Redesigning an antibody Fv against a PPOX class oxidoreductase

Our target is a PPOX class F420-dependent oxidoreductase from Actinomycetota.

Here is its sequence: MTTLSDEQAQLFLGKNFGTVATVRSDGSPHLTVLWLDWDGQNVVLNTAYGRAKPRHLQRDPRVTVTVFPPEDPYRYVSVSGTAELIDEGAAEHIHKLGKKYRGWDEYPLEPGERRVIIKVHAERIDAHGFSR

And here is our starting antibody: VH: DVQLQESGPSLVKPSQTLSLTCSVTGDSISYEISSWIRKFPGNRLEYMGYVFSDGEADYNPSLKSRISITRDTSKNQYYLDLNSVTTEDTATYYCANNRARYWGQGTLVTVSA VL: DIVLTQSPATLSVTPGNSVSLSCRASQSVTFHLHWYQQKSHESPRLLIKYASSRLSGIPSRFSGSGSGTDFTLSINSVETEDFGMYFCQQFFKGLLTFGGGTKLEIK

A model of the two together, with the target as the first chain:
Amino acid sequence: MTTLSDEQAQLFLGKNFGTVATVRSDGSPHLTVLWLDWDGQNVVLNTAYGRAKPRHLQRDPRVTVTVFPPEDPYRYVSVSGTAELIDEGAAEHIHKLGKKYRGWDEYPLEPGERRVIIKVHAERIDAHGFSR
Amino acid sequence: DVQLQESGPSLVKPSQTLSLTCSVTGDSISYEISSWIRKFPGNRLEYMGYVFSDGEADYNPSLKSRISITRDTSKNQYYLDLNSVTTEDTATYYCANNRARYWGQGTLVTVSA
Amino acid sequence: DIVLTQSPATLSVTPGNSVSLSCRASQSVTFHLHWYQQKSHESPRLLIKYASSRLSGIPSRFSGSGSGTDFTLSINSVETEDFGMYFCQQFFKGLLTFGGGTKLEIK
């Protein structure tokens, strides 16, 4: 069973930004910054089709997410695993994240924008700076 | 309410190029994986290849030198060209999108002299 | 290539009974496996995505399980409209491949 402790999950529930690594078609890493969530079992991310992350994950589902609080970067969590792409509820989820990070009542979706949830099924957790 | 429809010839002679069109309504191909799948007599399914939203294509290695999948986002269509066909290419050809969640009705293509 | 082996090739069942269809992968696909149904003269229909997630509109008598290399599609209390072909498909990485199918037919 690979899961976060409550203390580790708080980094994802907070307003910290995550760095996400996906794999390009040539095998090279692609790193981007995004908003984070935690559903009690998995790290959950949100993006839009037509962008690099969904394209990479549709070809190769390997994904790693790392997060640290800016005030203490030595306390960090990295979650590595494989992605599940979920269309259902993705617009509602980005509204939730927009509220969390920016205080928006509604995320400003572009015309024709299709949101997608990235659920990370953890295979490895690397954590540093956490008490026992 | 996404719909896909294949169109093209039902009969092609050996050594010719099989060309099919997939017309998509109810969604934009700009945001989807666009793919071709064929079903041989005897119910075997074969993934032929697909084109991603950025225009890059991945092909079944067994078809690699004779297949091309392209798209025209302004018409919301994508295309299959299969060169140098033989009778072994006789199959029902389907277009599909979204990791094969939505399928067209299929079109039977017979390769015969 | 990841080879998917479906068994049995043909499964005869009396309506009302329950069945299980097997799909085995030649290497791990984690949970990146779909199940399709194809009835006579119809296009394939996606039933189960990501090994266990039933699509909206699919009857609850259909369920999927498994991960890694061994996967099962279960149909509780088979109905007459369930007869037809069933295919598994992996989409983990590399070439997407299908299993050879299981024909579900009336006993």
């Amino acid at each position: 069973m690979t899961t976060l402790s409550d203390e580790q999950a708080q980094l994802f529930l907070g307003k910290n930004f995550g760095t996400v690594a996906t794999v390009r078609s040539d095998g090279s890493p692609h790193l981007t910054v995004l908003w984070l969530d935690w559903d009690g079992q998995n790290v959950v991310l949100n993006t839009a089709y037509g962008r690099a992350k969904p394209r990479h994950l549709q070809r190769d589902p390997r994904v790693t997410v790392t997060v640290f609080p800016p005030e203490d970067p030595y306390r960090y969590v990295s979650v590595s695993g494989t992605a599940e792409l979920i269309d259902e509820g993705a617009a509602e989820h980005i509204h939730k994240l927009g509220k969390k990070y920016r205080g928006w009542d509604e995320y400003p979706l572009e015309p024709g924008e299709r949101r997608v949830i990235i659920k990370v099924h953890a295979e490895r957790i690397d954590a540093h700076g956490f008490s026992r | 309410d996404v719909q896909l429809q294949e169109s093209g010839p039902s009969l092609v002679k050996p050594s010719q190029t099989l060309s099919l069109t997939c017309s998509v309504t109810g969604d934009s191909i700009s945001y989807e994986i666009s793919s071709w799948i064929r079903k041989f007599p005897g119910n075997r399914l074969e993934y032929m290849g697909y084109v991603f939203s950025d225009g890059e294509a991945d092909y079944n290695p067994s078809l690699k030198s004779r297949i091309s999948i392209t798209r025209d986002t302004s018409k919301n269509q994508y295309y299959l060209d299969l060169n140098s066909v033989t009778t072994e290419d006789t199959a029902t050809y389907y277009c599909a999108n979204n990791r094969a969640r939505y399928w067209g009705q299929g079109t039977l293509v017979t390769v015969s002299a | 290539d990841i080879v998917l082996t479906q068994s049995p090739a043909t499964l005869s069942v009396t309506p009302g009974n329950s069945v299980s269809l097997s799909c085995r992968a030649s290497q791990s696909v984690t949970f990146h496996l779909h199940w399709y149904q194809q009835k006579s003269h119809e296009s394939p229909r996606l039933l189960i995505k990501y090994a266990s997630s039933r699509l909206s509109g699919i009857p609850s008598r259909f369920s999927g399980s498994g991960s890694g290399t061994d996967f099962t599609l279960s149909i509780n209390s088979v109905e007459t409209e369930d007869f037809g072909m069933y295919f598994c498909q992996q989409f983990f990485k590399g070439l997407l491949t299908f299993g050879g199918g299981t024909k579900l037919e009336i006993k």

Every structure and every change in binding comes from computation, not measurement.

We begin with heavy F52Y, in CDR-H2, numbering each chain sequentially. Its predicted affinity comes out behind that of the starting design, which remains the incumbent. Heavy Phe52 rests against target Arg59. Tyrosine adds only a hydroxyl, but the variant cannot be placed reliably on the target, so the cause is unclear.

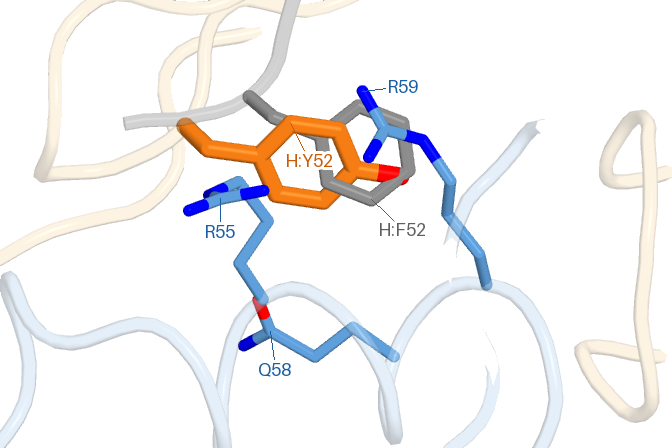
Heavy F52Y beside target Arg55, Gln58 and Arg59, with the old side chain gray, the new one orange and target residues blue. The close-ups each come from a single predicted structure, whose polar contacts are dashed; the text goes by what most predictions agree on, which may be fewer bonds.

Next, the heavy D27W/light H32M variant is predicted to be a far weaker binder than the incumbent. Heavy Asp27 forms a salt bridge with target Arg114, while light His32 lies against target Pro61 and Thr82 and hydrogen-bonds to the Ala83 backbone. Neither new side chain is suited to those polar roles, but we have no dependable structure and cannot divide the blame.

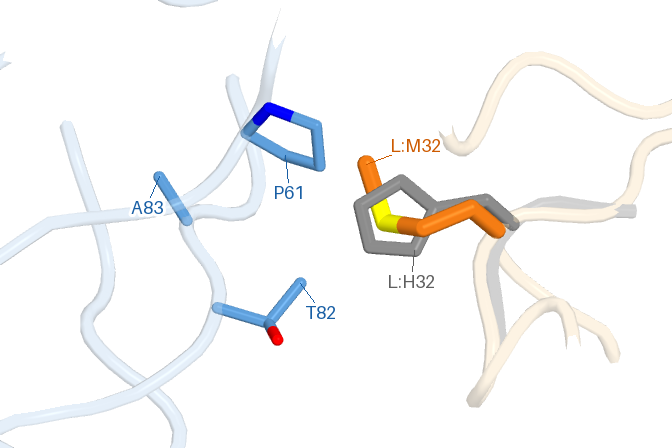
Light H32M with target Pro61, Thr82 and Ala83.

Following light F92L, in CDR-L3, the antibody is expected to bind less tightly. Light Phe92 covers target Pro61. Where leucine would sit is uncertain, but a flat aromatic face may suit the proline ring better than a branched chain does.

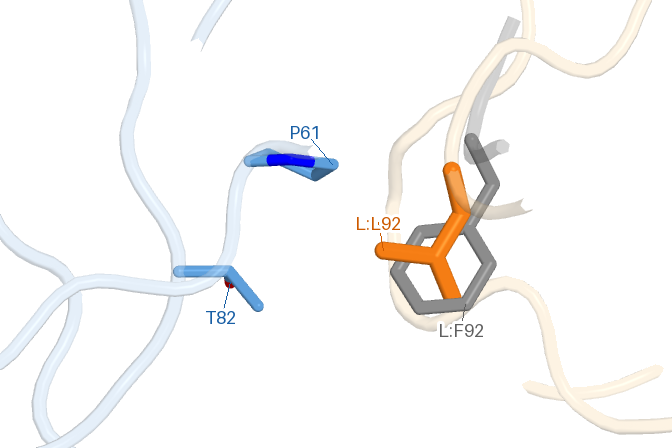
Light F92L near target Pro61 and Thr82.

Now take heavy I33L/F52Y. Its computed affinity comes out ahead, making it the incumbent. In CDR-H1, Leu33 only grazes target Gln58, where isoleucine sat snugly. Heavy Tyr52 lies against target Arg55 as well as Arg59, and heavy Arg99 gains contact with target Leu85. Since the tyrosine lost on its own, its value may depend on heavy position 33, or the leucine may supply the gain.

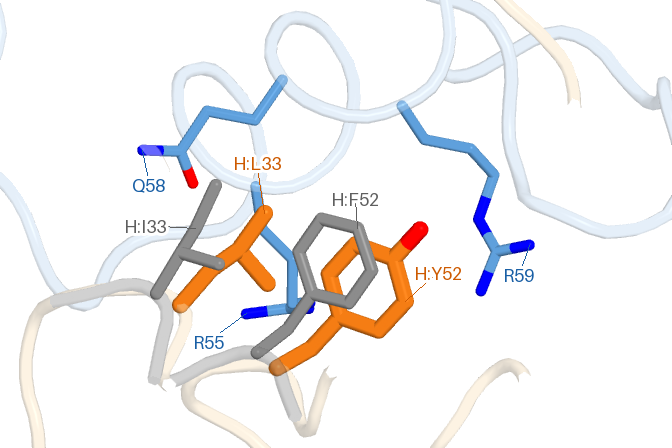
Heavy I33L/F52Y with target Arg55, Gln58 and Arg59.

The heavy E32G/R99N variant is modelled as a weaker binder than this new incumbent. Glycine removes the carboxylate that pairs with target Arg114, and asparagine shortens the CDR-H3 side chain that reaches target Leu85. Either loss could matter, and there is no trustworthy complex to inspect.

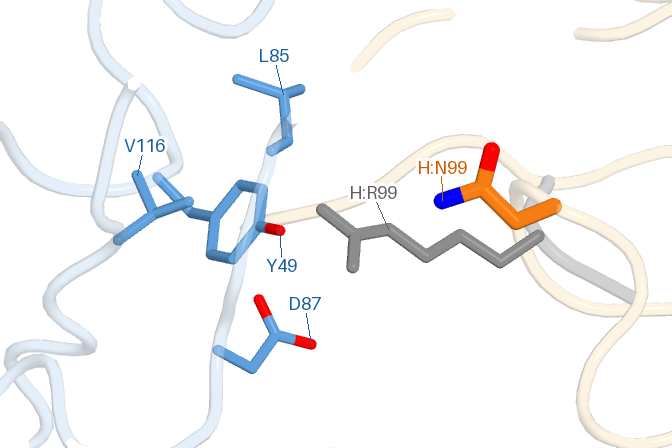
Heavy R99N among target Tyr49, Leu85, Asp87 and Val116.

Following heavy Y31K/heavy E56S/light G94F, binding is predicted to tighten, and we carry all three forward. Heavy Tyr31 leans on target Tyr49, whereas the lysine hydrogen-bonds to the backbone of target Gly112. Light Phe94 settles against target Arg59, which glycine scarcely reaches. Heavy position 56 has no lasting contact either way, and light Lys93 no longer sits near the like charge of target Arg62. This step cannot tell us which replacement earns the credit.

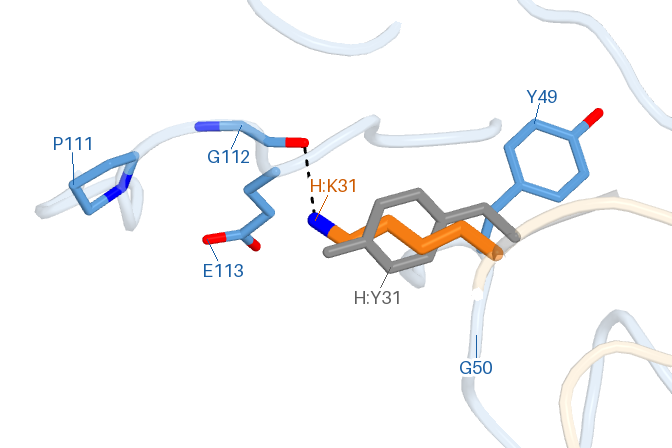
Heavy Y31K beside target Tyr49, Gly50 and the loop around Gly112.

With heavy S56E/R101K, predicted affinity falls behind the incumbent's. The restored glutamate in CDR-H2 now meets target Arg55, where serine has no regular partner, and heavy position 101 makes no consistent contact before or after. The contacts do not explain this loss.

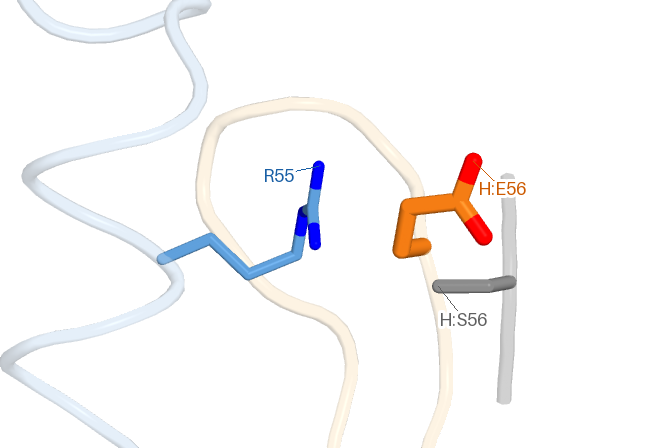
Heavy S56E next to target Arg55.

The heavy R101H/light Y50M variant is computed to be a much weaker binder. Heavy Arg101 has no settled contact, but light Tyr50, in CDR-L2, lies along target Glu84 and hydrogen-bonds to the Leu85 backbone. Methionine has neither ring nor hydroxyl, which makes it the likelier culprit, though the variant's placement is unresolved.

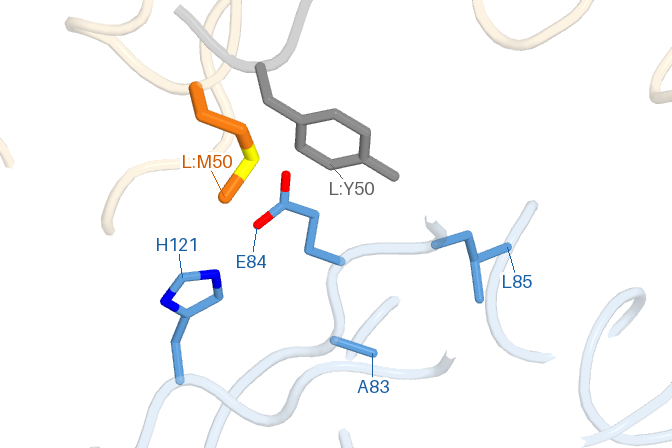
Light Y50M with target Ala83, Glu84, Leu85 and His121.

Following light F31T, in CDR-L1, we expect the antibody to bind far less tightly. Light Phe31 spans Glu84 and His121 on the target's strands. No reliable structure emerges, but threonine is probably too small to cover that surface.

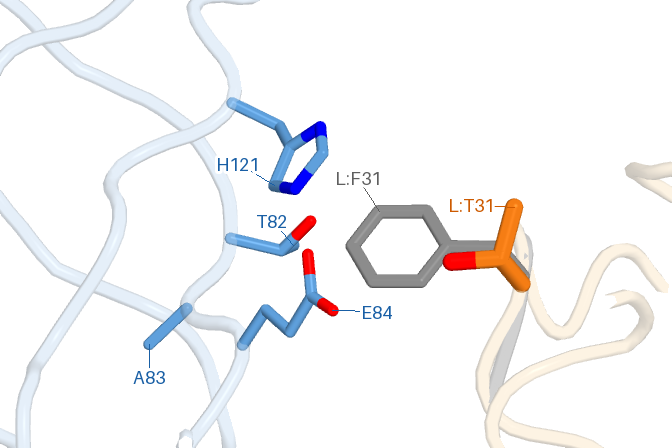
Light F31T, overlaid on the earlier design's pose, with target Thr82, Ala83, Glu84 and His121.

For heavy N98W/light F94Y, modelled affinity comes out behind the incumbent's. Heavy Asn98 has no stable partner, while tryptophan presses against target Gln58 and Leu85. Light position 94 stays on target Arg59, and heavy Lys31 picks up target Tyr49. The added contact gives no obvious reason for the decline.

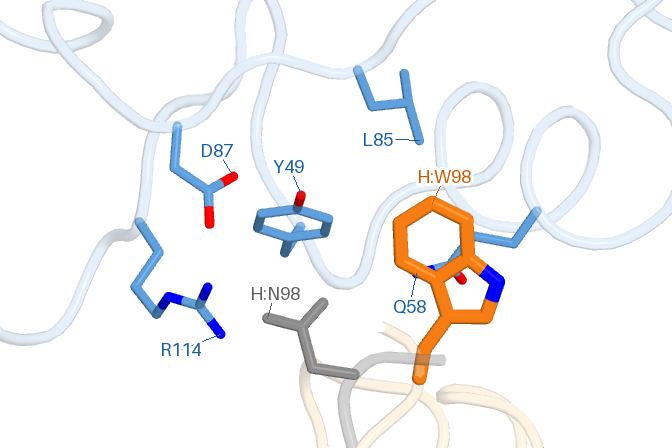
Heavy N98W among target Tyr49, Gln58, Leu85, Asp87 and Arg114.

The heavy R99H variant is predicted to be a stronger binder, and it becomes the incumbent. By this point heavy Arg99 has no persistent hold on the target. Histidine nestles against target Gln58 and hydrogen-bonds to its backbone, as arginine does in the starting design. Perhaps the compact ring holds that arrangement more readily than a long, flexible chain. Meanwhile, heavy Lys31 gains contact with target Tyr49, and light Phe94 leaves target Arg59.

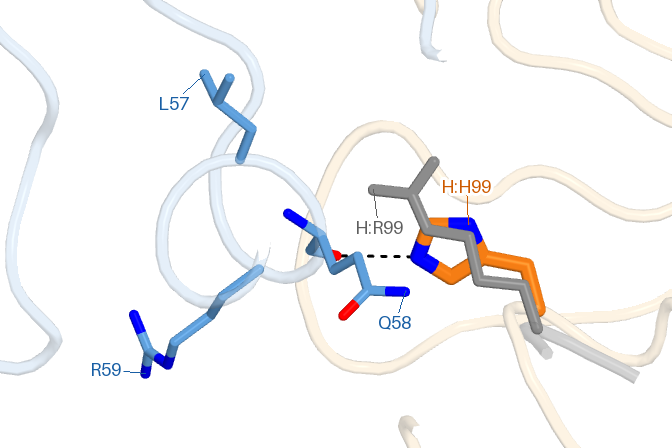
Heavy R99H beside target Leu57, Gln58 and Arg59.

Following heavy D58T/light F31Y/light S53H, computed binding is far weaker. Heavy Asp58 forms a salt bridge with target Arg59, which neutral threonine cannot keep. Light Phe31 sits over target Ala83, Glu84 and His121, where a hydroxyl might not fit, and light Ser53 just brushes target Glu84. Without a credible complex or separate variants, these effects stay entangled.

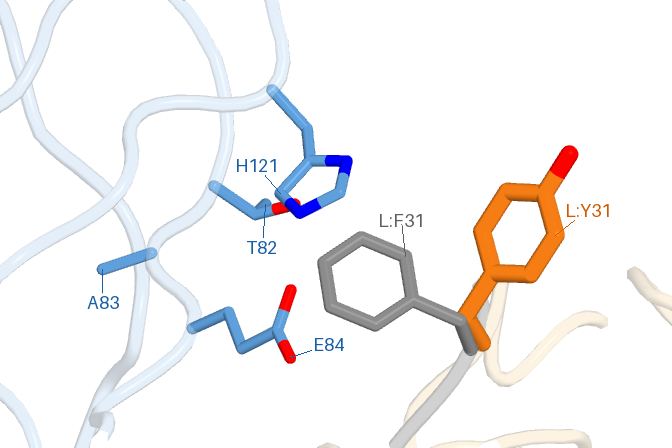
Light F31Y, overlaid on the earlier design's pose, with target Thr82, Ala83, Glu84 and His121.

With light F92R, predicted affinity comes out far behind. The ring's close fit on target Pro61 gives way to glancing contact with target Pro61, Arg62 and Thr82, although light Phe94 returns to target Arg59. Together with the leucine result, this suggests that the proline favors an aromatic partner. A positive charge near target Arg62 may add to the cost.

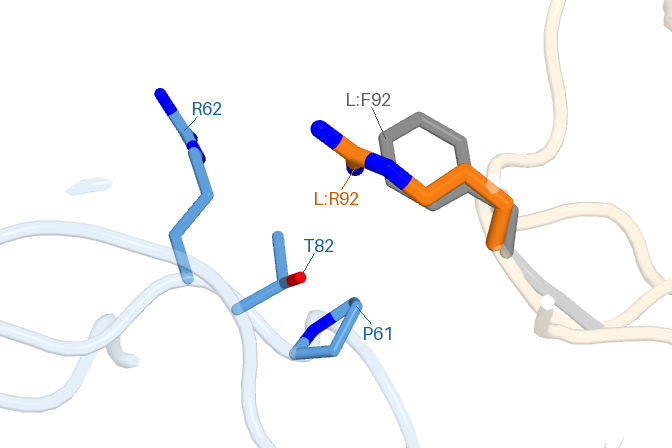
Light F92R near target Pro61, Arg62 and Thr82.

The heavy L33Q/light Y50V/light F92E variant is expected to be a much weaker binder. Heavy Leu33 now rests on target Gln58, light Tyr50 engages target Glu84 and the Leu85 backbone, and light Phe92 covers target Pro61. The new arrangement is uncertain, but losing both rings plausibly hurts, in line with earlier steps.

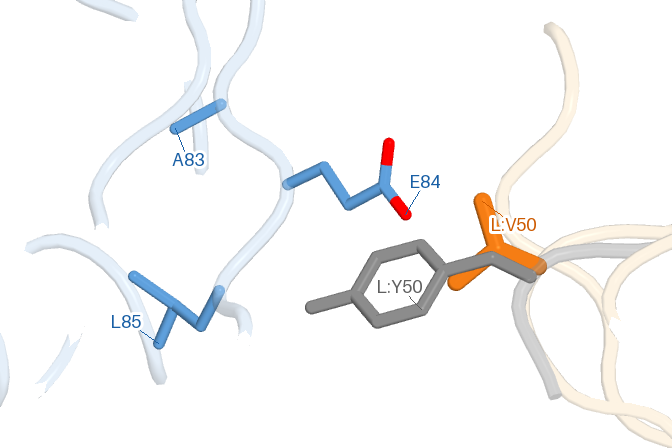
Light Y50V, overlaid on the earlier design's pose, with target Ala83, Glu84 and Leu85.

Following heavy K31Y, the antibody is predicted to bind far less tightly than the incumbent. Tyrosine keeps the backbone hydrogen bond to target Gly112 and lies against that residue, but gives up target Tyr49. Light Phe94 regains target Arg59, while heavy Glu32 loses its salt bridge to target Arg114. So lysine matters in this setting, possibly because it accommodates the neighboring charge pair.

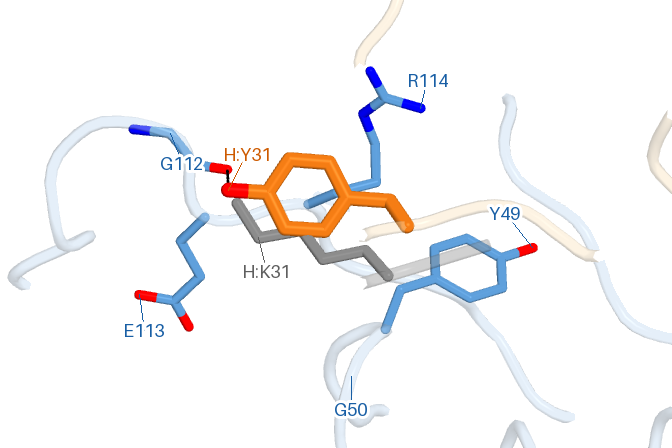
Heavy K31Y with target Tyr49, Gly50, Gly112, Glu113 and Arg114.

Our best design therefore carries heavy Y31K/I33L/F52Y/E56S/R99H and light G94F. It is predicted to bind far better than the start, with a confidently modelled interface.

Here is its sequence: VH: DVQLQESGPSLVKPSQTLSLTCSVTGDSISKELSSWIRKFPGNRLEYMGYVYSDGSADYNPSLKSRISITRDTSKNQYYLDLNSVTTEDTATYYCANNHARYWGQGTLVTVSA VL: DIVLTQSPATLSVTPGNSVSLSCRASQSVTFHLHWYQQKSHESPRLLIKYASSRLSGIPSRFSGSGSGTDFTLSINSVETEDFGMYFCQQFFKFLLTFGGGTKLEIK

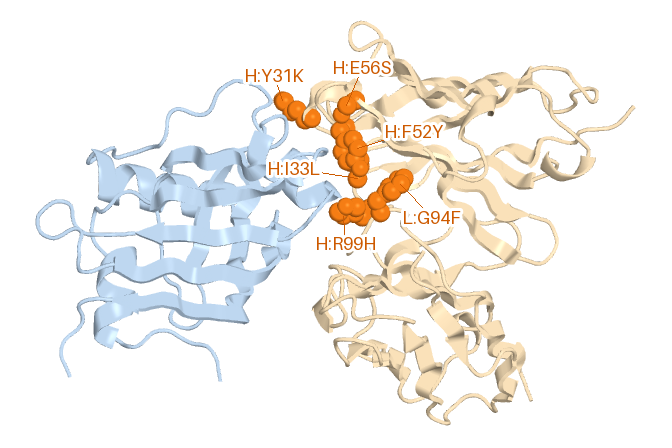
The whole final complex, with the target pale blue, the antibody pale orange and side chains that differ from the start as orange spheres.

What, then, does this target want? The predictions favor acidic side chains facing its arginines: heavy Asp27 and Glu32 at target Arg114, heavy Asp54 at target Arg55, and heavy Asp58 at target Arg59. Light Lys49 pairs with target Glu88, though none of these charges is tested alone. They also favor rings on the light chain: Phe31 and Tyr50 over the strand around target Glu84, and Phe92 and His32 at target Pro61, with the tyrosine and histidine bonding to the target's backbone.

On the heavy chain, they prefer lysine at 31 and histidine at 99, both making backbone hydrogen bonds, and Leu33 together with Tyr52. Heavy Ser56 and light Phe94 are supported only in combination with other replacements. The predictions argue against stripping away the light chain's rings, neutralizing the salt bridges, or assuming that extra contact brings tighter binding.